# Designing a minibinder for ribosomal protein L17

An arginine juts from a helix of the 50S ribosomal protein L17 of Mycoplasma suis, offering a positive tip for salt bridges and a long stem to pack against. It belongs to an arginine-rich site on this target, which a 69-residue minibinder approaches with two helices.

Target sequence: MSYQPRRPLDSARKRMVTRQQCSDLISYGQITTRLSFARTTQRYFEKLITLSKTNDLVSKRKAYSIVLRTSKHTRQELVQKLFEELGKKYQNRKGGYTRLLKTPKGFLVQLV

Starting binder: MSVAEQIEILIDDIAFFVEYLKDVLEEEEEEEEKYSEEERKELKAEDIYRIKTSGEDLIDEIKLIIKAA

Predicted starting complex, target first:
Amino acid sequence: MSYQPRRPLDSARKRMVTRQQCSDLISYGQITTRLSFARTTQRYFEKLITLSKTNDLVSKRKAYSIVLRTSKHTRQELVQKLFEELGKKYQNRKGGYTRLLKTPKGFLVQLV
Amino acid sequence: MSVAEQIEILIDDIAFFVEYLKDVLEEEEEEEEKYSEEERKELKAEDIYRIKTSGEDLIDEIKLIIKAA
């Protein structure tokens, strides 16, 4: 029997940070963070934008399971913004929805 | 959104919060080796903030379910 349980890629504490950073990207358009979180957040955000392109109930339910509130927007507002604004904005782009810039204070991830 | 969908979202959020709390307990024991005392104080403060805000959000979700029923 060759089954081996796999560990989660990230702890729930790390996933909380990633979920919040993706939510901040939707809400504010950019974040500044450490490189490891920046790359993880970029990968997760790519999946989130891809999800938003198929504007159906399954996709919206999945987005609700990921998105958190920010100081500016409720969870519902951010899911709505994701599907109605960002999904449409990036409909014809196949990947590369954020850019990563090195700064003296850390790594800036911003919407393209 | 139907009441059933709202309950499913609540279940997902509770499950995630339980995993988060388990990680906080387990990682607190291991953090003495990884981080300075100042860094550990910051992590603890962030944990408390996350517990508070997550708890408030769960309460709000329950209230929405009650109102929709």

Every structure and outcome here is computed, with no experiment behind it.

That arginine is the target's R13. In the starting model, binder residues E27, E31 and D47 surround it, while the binder's F16 and Y20 lie against the target's A12 and M16. Other binder acids pair with the target's R61, R69 and R75. Each candidate changes the baseline, meaning the best design so far, and is compared with it.

## 1. E27W

Let's talk about E27W. It is predicted to hurt binding. On the binder's first helix, E27 hydrogen-bonds to the target's S11 and both packs against and forms a salt bridge with R13. Tryptophan keeps only the packing, and the binder shifts. Binder D23 picks up a hydrogen bond to the target's R13 backbone, apparently too little compensation. E27 stays.

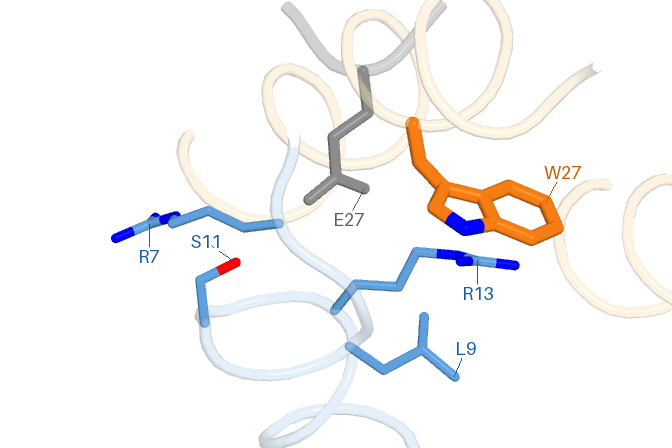
E27W beside target R7, L9, S11 and R13, with the old side chain gray, the new one orange and target residues blue. Here and below, any dashes link polar atoms that lie close in one sampled model; the text goes by what most predictions agree on, which may be fewer bonds.

## 2. I14P/R50Y

It would seem that I14P/R50Y leaves predicted affinity far lower. I14, in the first helix, has no steady target contact, while R50, in the second, lies against the target's M16 and Q20 and hydrogen-bonds to Q20. The variant has no reliable placement. Proline tends to break helices, making it a suspect, but this pair cannot separate the two effects. Neither is kept.

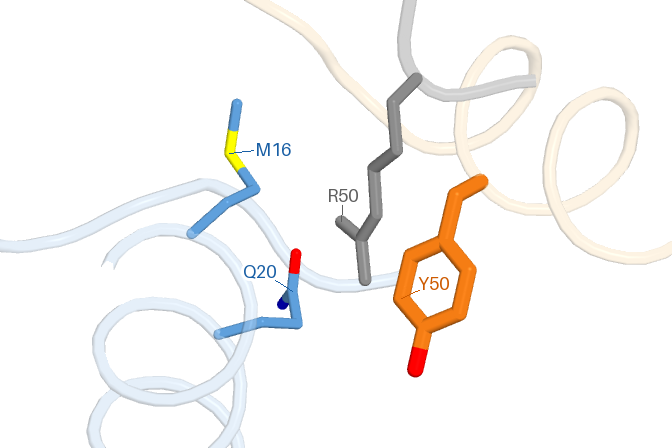
R50Y, laid onto the earlier design's pose, with target M16 and Q20.

## 3. Y20L

The way I see it, Y20L is a large loss for predicted binding. The tyrosine on the first helix spans the target's A12, R13 and M16, and with leucine the binder finds no convincing position. A shorter, branched side chain probably cannot replace that broad ring, so Y20 remains.

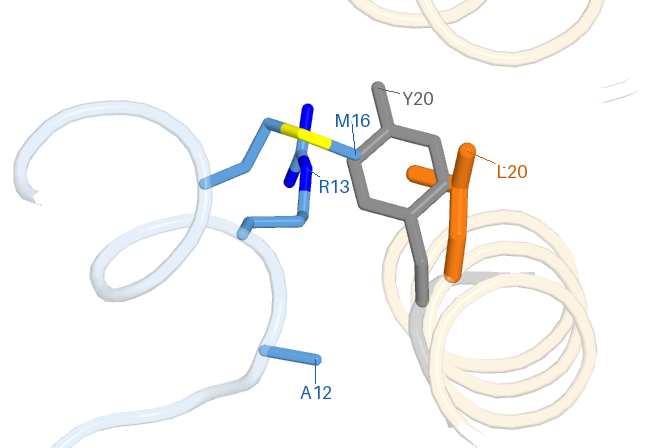
Y20L, laid onto the earlier design's pose, with target A12, R13 and M16.

## 4. Y20Q/R50S

Y20Q/R50S on the target: probable severe impairment of modelled binding. Glutamine removes the ring covering the target's A12, R13 and M16, and serine is probably too short to reach Q20 as arginine does. No dependable complex emerges. Either change could be responsible, and both are dropped.

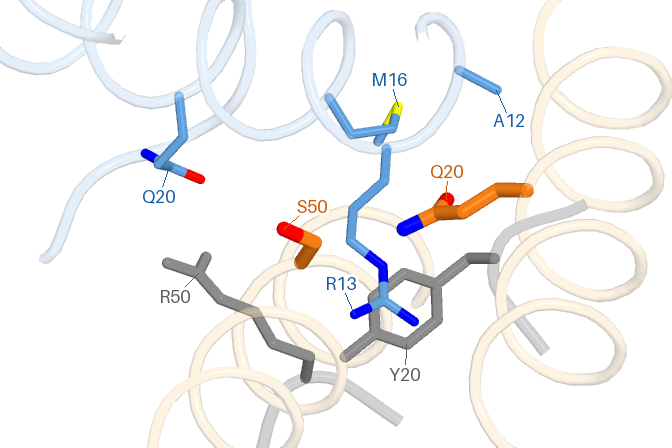
Y20Q/R50S with target A12, R13, M16 and Q20.

## 5. D12H/Y20M

Incorporating D12H/Y20M is expected to reduce affinity sharply. D12, on the first helix, only grazes the target's S65, whereas Y20 sits in the nonpolar patch. The variant's position is uncertain. Histidine may contribute, but every tyrosine replacement so far fits the idea that this patch prefers a ring. The baseline stands.

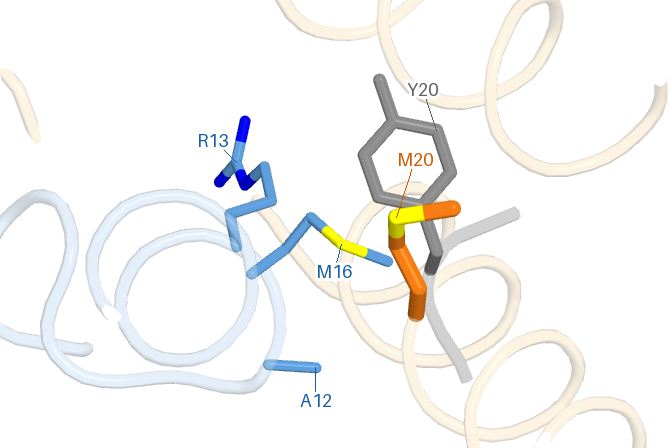
Y20M with target A12, R13 and M16.

## 6. D23S

It seems that D23S, when placed in the baseline, is favorable to predicted binding. The aspartate, about a turn beyond Y20, touches the target's A12 and hydrogen-bonds to its backbone. Serine touches both A12 and R13, and bonds to the R13 backbone instead. A small hydroxyl may fit this close approach better than a carboxylate.

Nearby, binder Y20 loses contact with target A12, and binder R50 trades target M16 for V17. D23S joins the baseline.

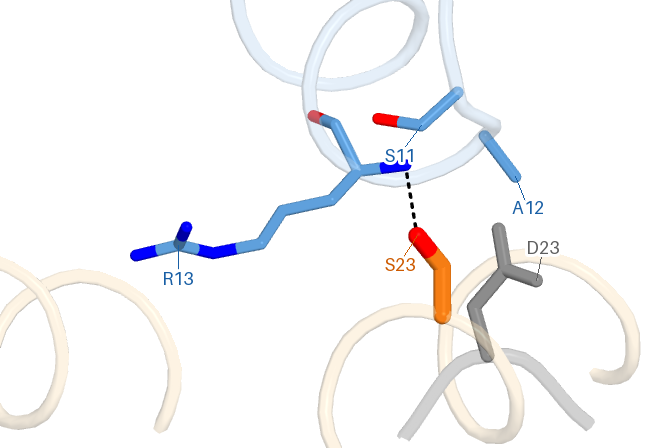
D23S with target S11, A12 and R13.

## 7. E39D/D47Y

Let's talk about E39D/D47Y. The pair is predicted to hurt binding badly. Both sit on the second helix, where position 39 has no steady target contact before or after. D47 packs against the target's R13 and forms a salt bridge with it, while tyrosine touches M16 instead, in a different binding arrangement. The lost charge pair is the likelier cause, though it isn't tested alone. Neither change survives.

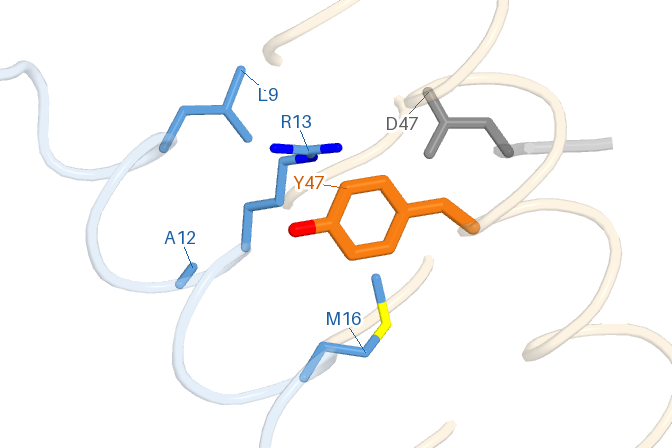
D47Y, with the old binder laid onto the new pose, beside target L9, A12, R13 and M16.

## 8. R50Y

It would seem that R50Y leaves predicted affinity higher. In this baseline, the arginine touches the target's V17 and hydrogen-bonds to Q20. Tyrosine gives up that bond but rests against M16, V17 and Q20 together. The ring plausibly suits this largely nonpolar patch, and it removes a positive charge facing an arginine-rich target.

Binder Y20 also regains target A12, while the target's R61 gains a backbone hydrogen bond with binder E8 and a salt bridge with binder D12. R50Y is carried forward. Its result here points to proline as the trouble in candidate 2, although the baseline then lacked S23.

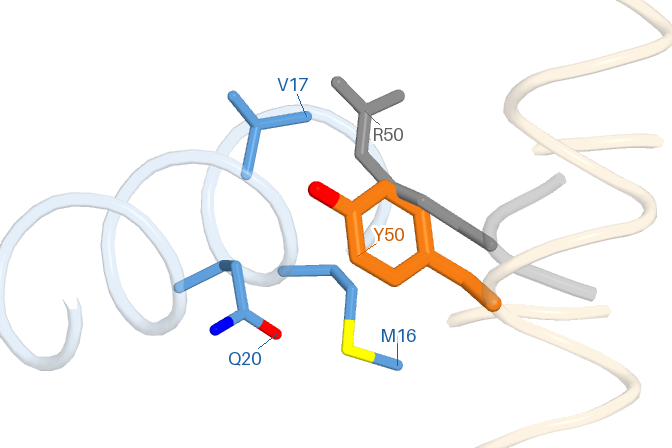
R50Y with target M16, V17 and Q20.

## 9. E30W

The way I see it, E30W is a major loss for predicted binding. E30, late in the first helix, forms a salt bridge with the target's R7 in this baseline. With tryptophan, no trustworthy placement appears. Lost charge, added bulk or both may be at work, and the glutamate stays.

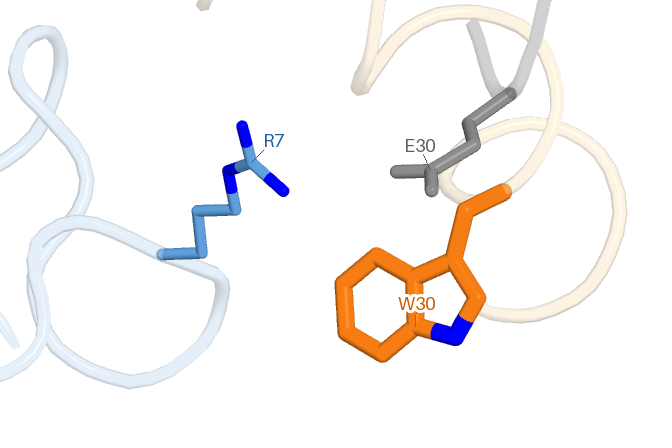
E30W with target R7.

## 10. I9Q

I9Q on the target: probable impairment of computed binding. Early in the first helix, I9 nestles against the target's R61 and Y64. Glutamine keeps only Y64. The target's R61 gains a salt bridge with binder E5 but loses its backbone hydrogen bond with E8 and its salt bridge with D12. Isoleucine's nonpolar bulk may hold this end in place, and it is retained.

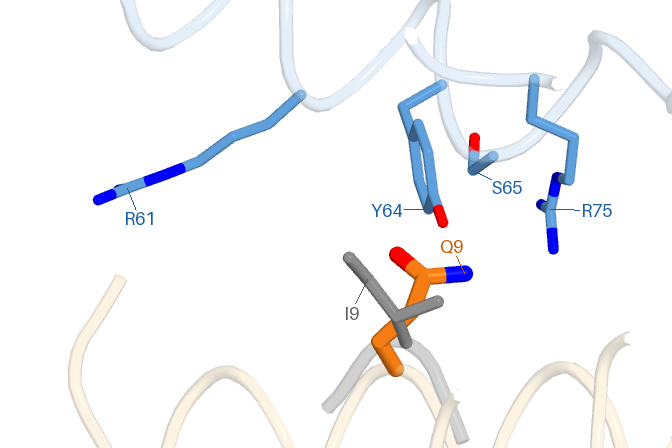
I9Q with target R61, Y64, S65 and R75.

## 11. F16I

Incorporating F16I is predicted to reduce affinity greatly. From the middle of the first helix, the phenylalanine reaches the target's A12, R15, M16 and R19. Isoleucine leaves the binder without a well-defined position. Both are hydrophobic, so the ring's reach and flat shape are probably what matter. F16 is kept.

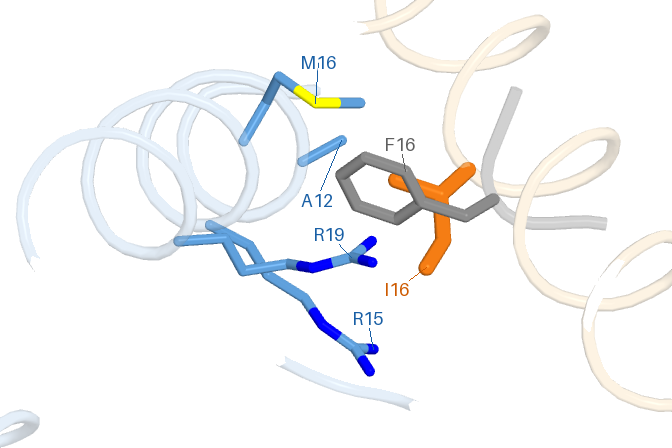
F16I with target A12, R15, M16 and R19.

## 12. E19N/Y50E

It seems that E19N/Y50E, when placed in the baseline, is highly unfavorable to predicted binding. E19, on the first helix, just brushes the target's A12, while Y50 covers M16, V17 and Q20. The variant has no reliable fit. Putting a carboxylate against that patch looks costly, though asparagine may share the blame. Both are discarded.

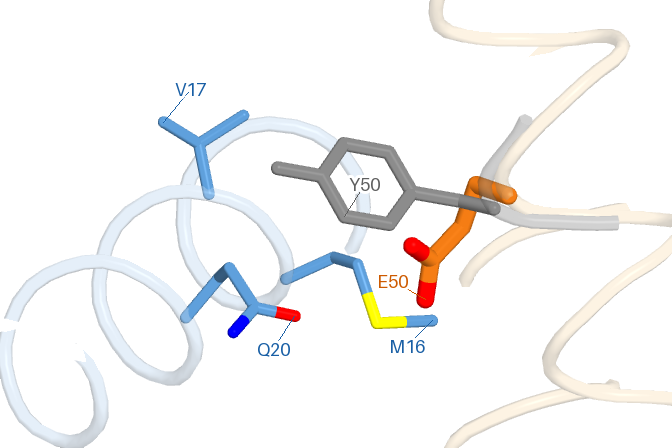
Y50E, laid onto the earlier design's pose, with target M16, V17 and Q20.

## 13. E26D/D47N

Let's talk about E26D/D47N. It is expected to hurt binding severely. E26, on the first helix, scarcely meets the target's R7, while D47 pairs with R13. The new complex is too uncertain to read. Asparagine keeps aspartate's size without its charge, so this result, like candidate 7, suggests that position 47 needs an acid. Both candidates carry a second change, however. The baseline holds.

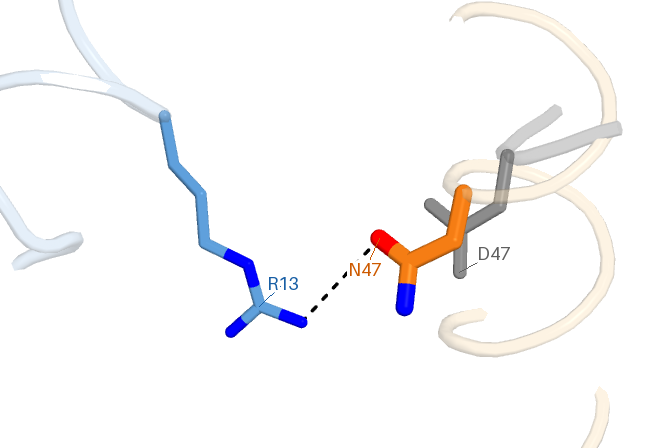
D47N with target R13.

## 14. E31M/E61F

It would seem that E31M/E61F leaves predicted affinity much lower. Binder E31, on the first helix, forms a salt bridge with the target's R13, and binder E61, on the second, does so with R75. Nonpolar replacements can form neither, and no convincing arrangement results. The two losses can't be weighed separately, and both acids stay.

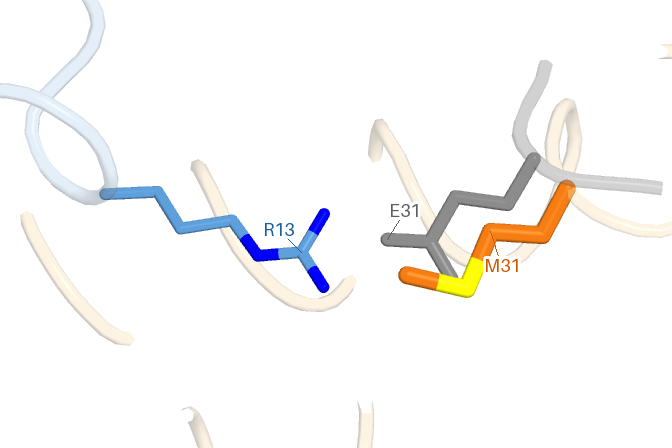
E31M, laid onto the earlier design's pose, with target R13.

## 15. E61R

The way I see it, E61R is a heavy loss for predicted binding. The salt bridge with the target's R75 gives way to two positive charges close together, which likely repel. Binder E8 and D12 lose bonds to the target's R61, and binder E56 loses its salt bridge with target R69. A new one between binder D13 and target R19 apparently cannot compensate. E61 remains.

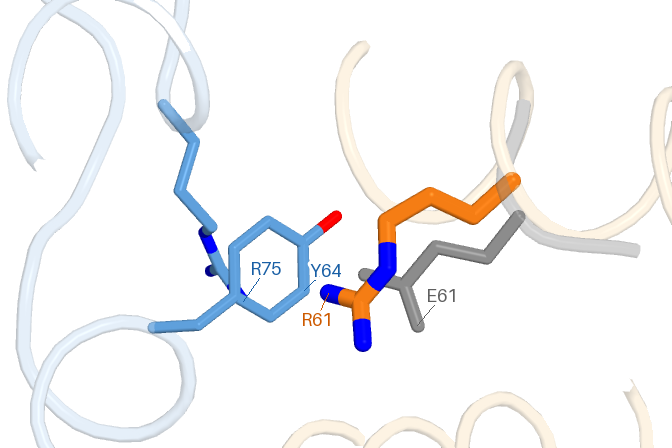
E61R with target Y64 and R75.

## 16. E31D/E46R

E31D/E46R on the target: probable improvement in modelled binding. The shorter acid at position 31 keeps the salt bridge with the target's R13. On the second helix, E46 hardly reaches the target's V17, while arginine packs against it, though its charge comes close to R13.

Binder E8 now packs against target R61 but loses its backbone hydrogen bond there. Binder T53 gains contact with target R69, and binder Y50 loses target V17. These mixed contacts don't clearly explain the gain, and neither change can be credited alone. Both enter the baseline.

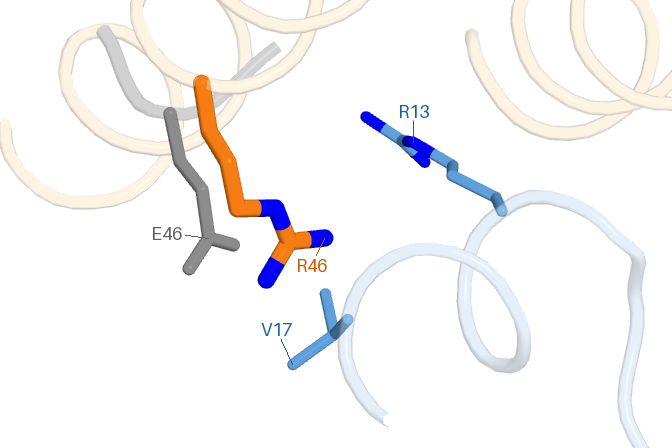
E46R with target R13 and V17.

## 17. E27Y/E61L

Incorporating E27Y/E61L is expected to reduce affinity steeply. Tyrosine gives up E27's bonds to the target's S11 and R13 and lies against D10, while leucine only skims R75, where E61 had a salt bridge. Binder S23 and V24 also lose their hold on target R13.

There are offsets: binder Y50 regains target V17, binder D57 adds contacts with target R69, and the like-charge approach of binder R46 disappears. The lost salt bridges probably outweigh them, and neither change is kept.

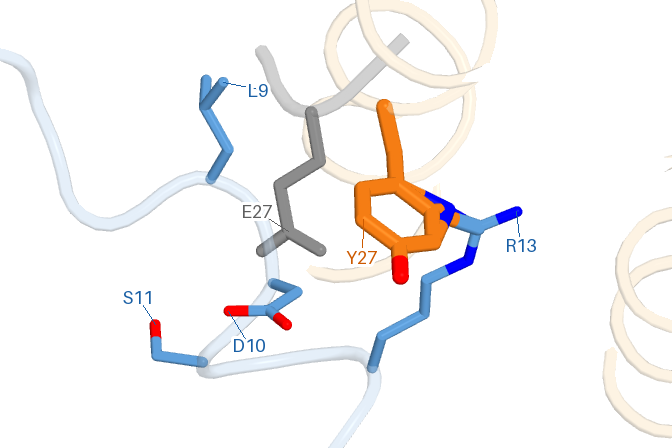
E27Y with target L9, D10, S11 and R13.

## The resulting design

The best design is candidate 16, which carries D23S/E31D/E46R/R50Y. It is predicted to bind far better than the start, with a confidently modelled interface.

Final binder: MSVAEQIEILIDDIAFFVEYLKSVLEEEEEDEEKYSEEERKELKARDIYYIKTSGEDLIDEIKLIIKAA

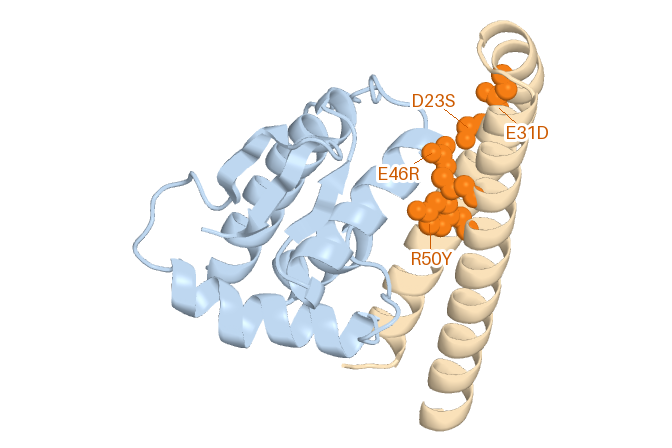
The whole final complex, with the target pale blue, the binder pale orange and side chains that differ from the start as orange spheres.

## What this target wants

The predictions favor a core of aromatic rings. Binder F16 and Y20 cover the target helix around A12 and M16, and Y50 covers M16 and Q20. They also favor nonpolar I9 against the target's Y64, and a small serine at binder position 23 to meet the target's R13 backbone.

Around that core, they favor acids facing arginines: binder positions 27, 31 and 47 for target R13, and position 61 for target R75. Either glutamate or aspartate serves at 31, and glutamate is preferred over tryptophan at 30. In the final model, binder E8 and D12 also pair with target R61, and binder E56 and D57 with target R69.

The predictions argue against replacing the rings with aliphatic or polar side chains, trading those salt bridges for bulk, placing a positive charge opposite the target's R75 and, more tentatively, putting proline in a helix. Binder R46 suggests that a nearby like charge can be tolerated, but its own contribution is unresolved.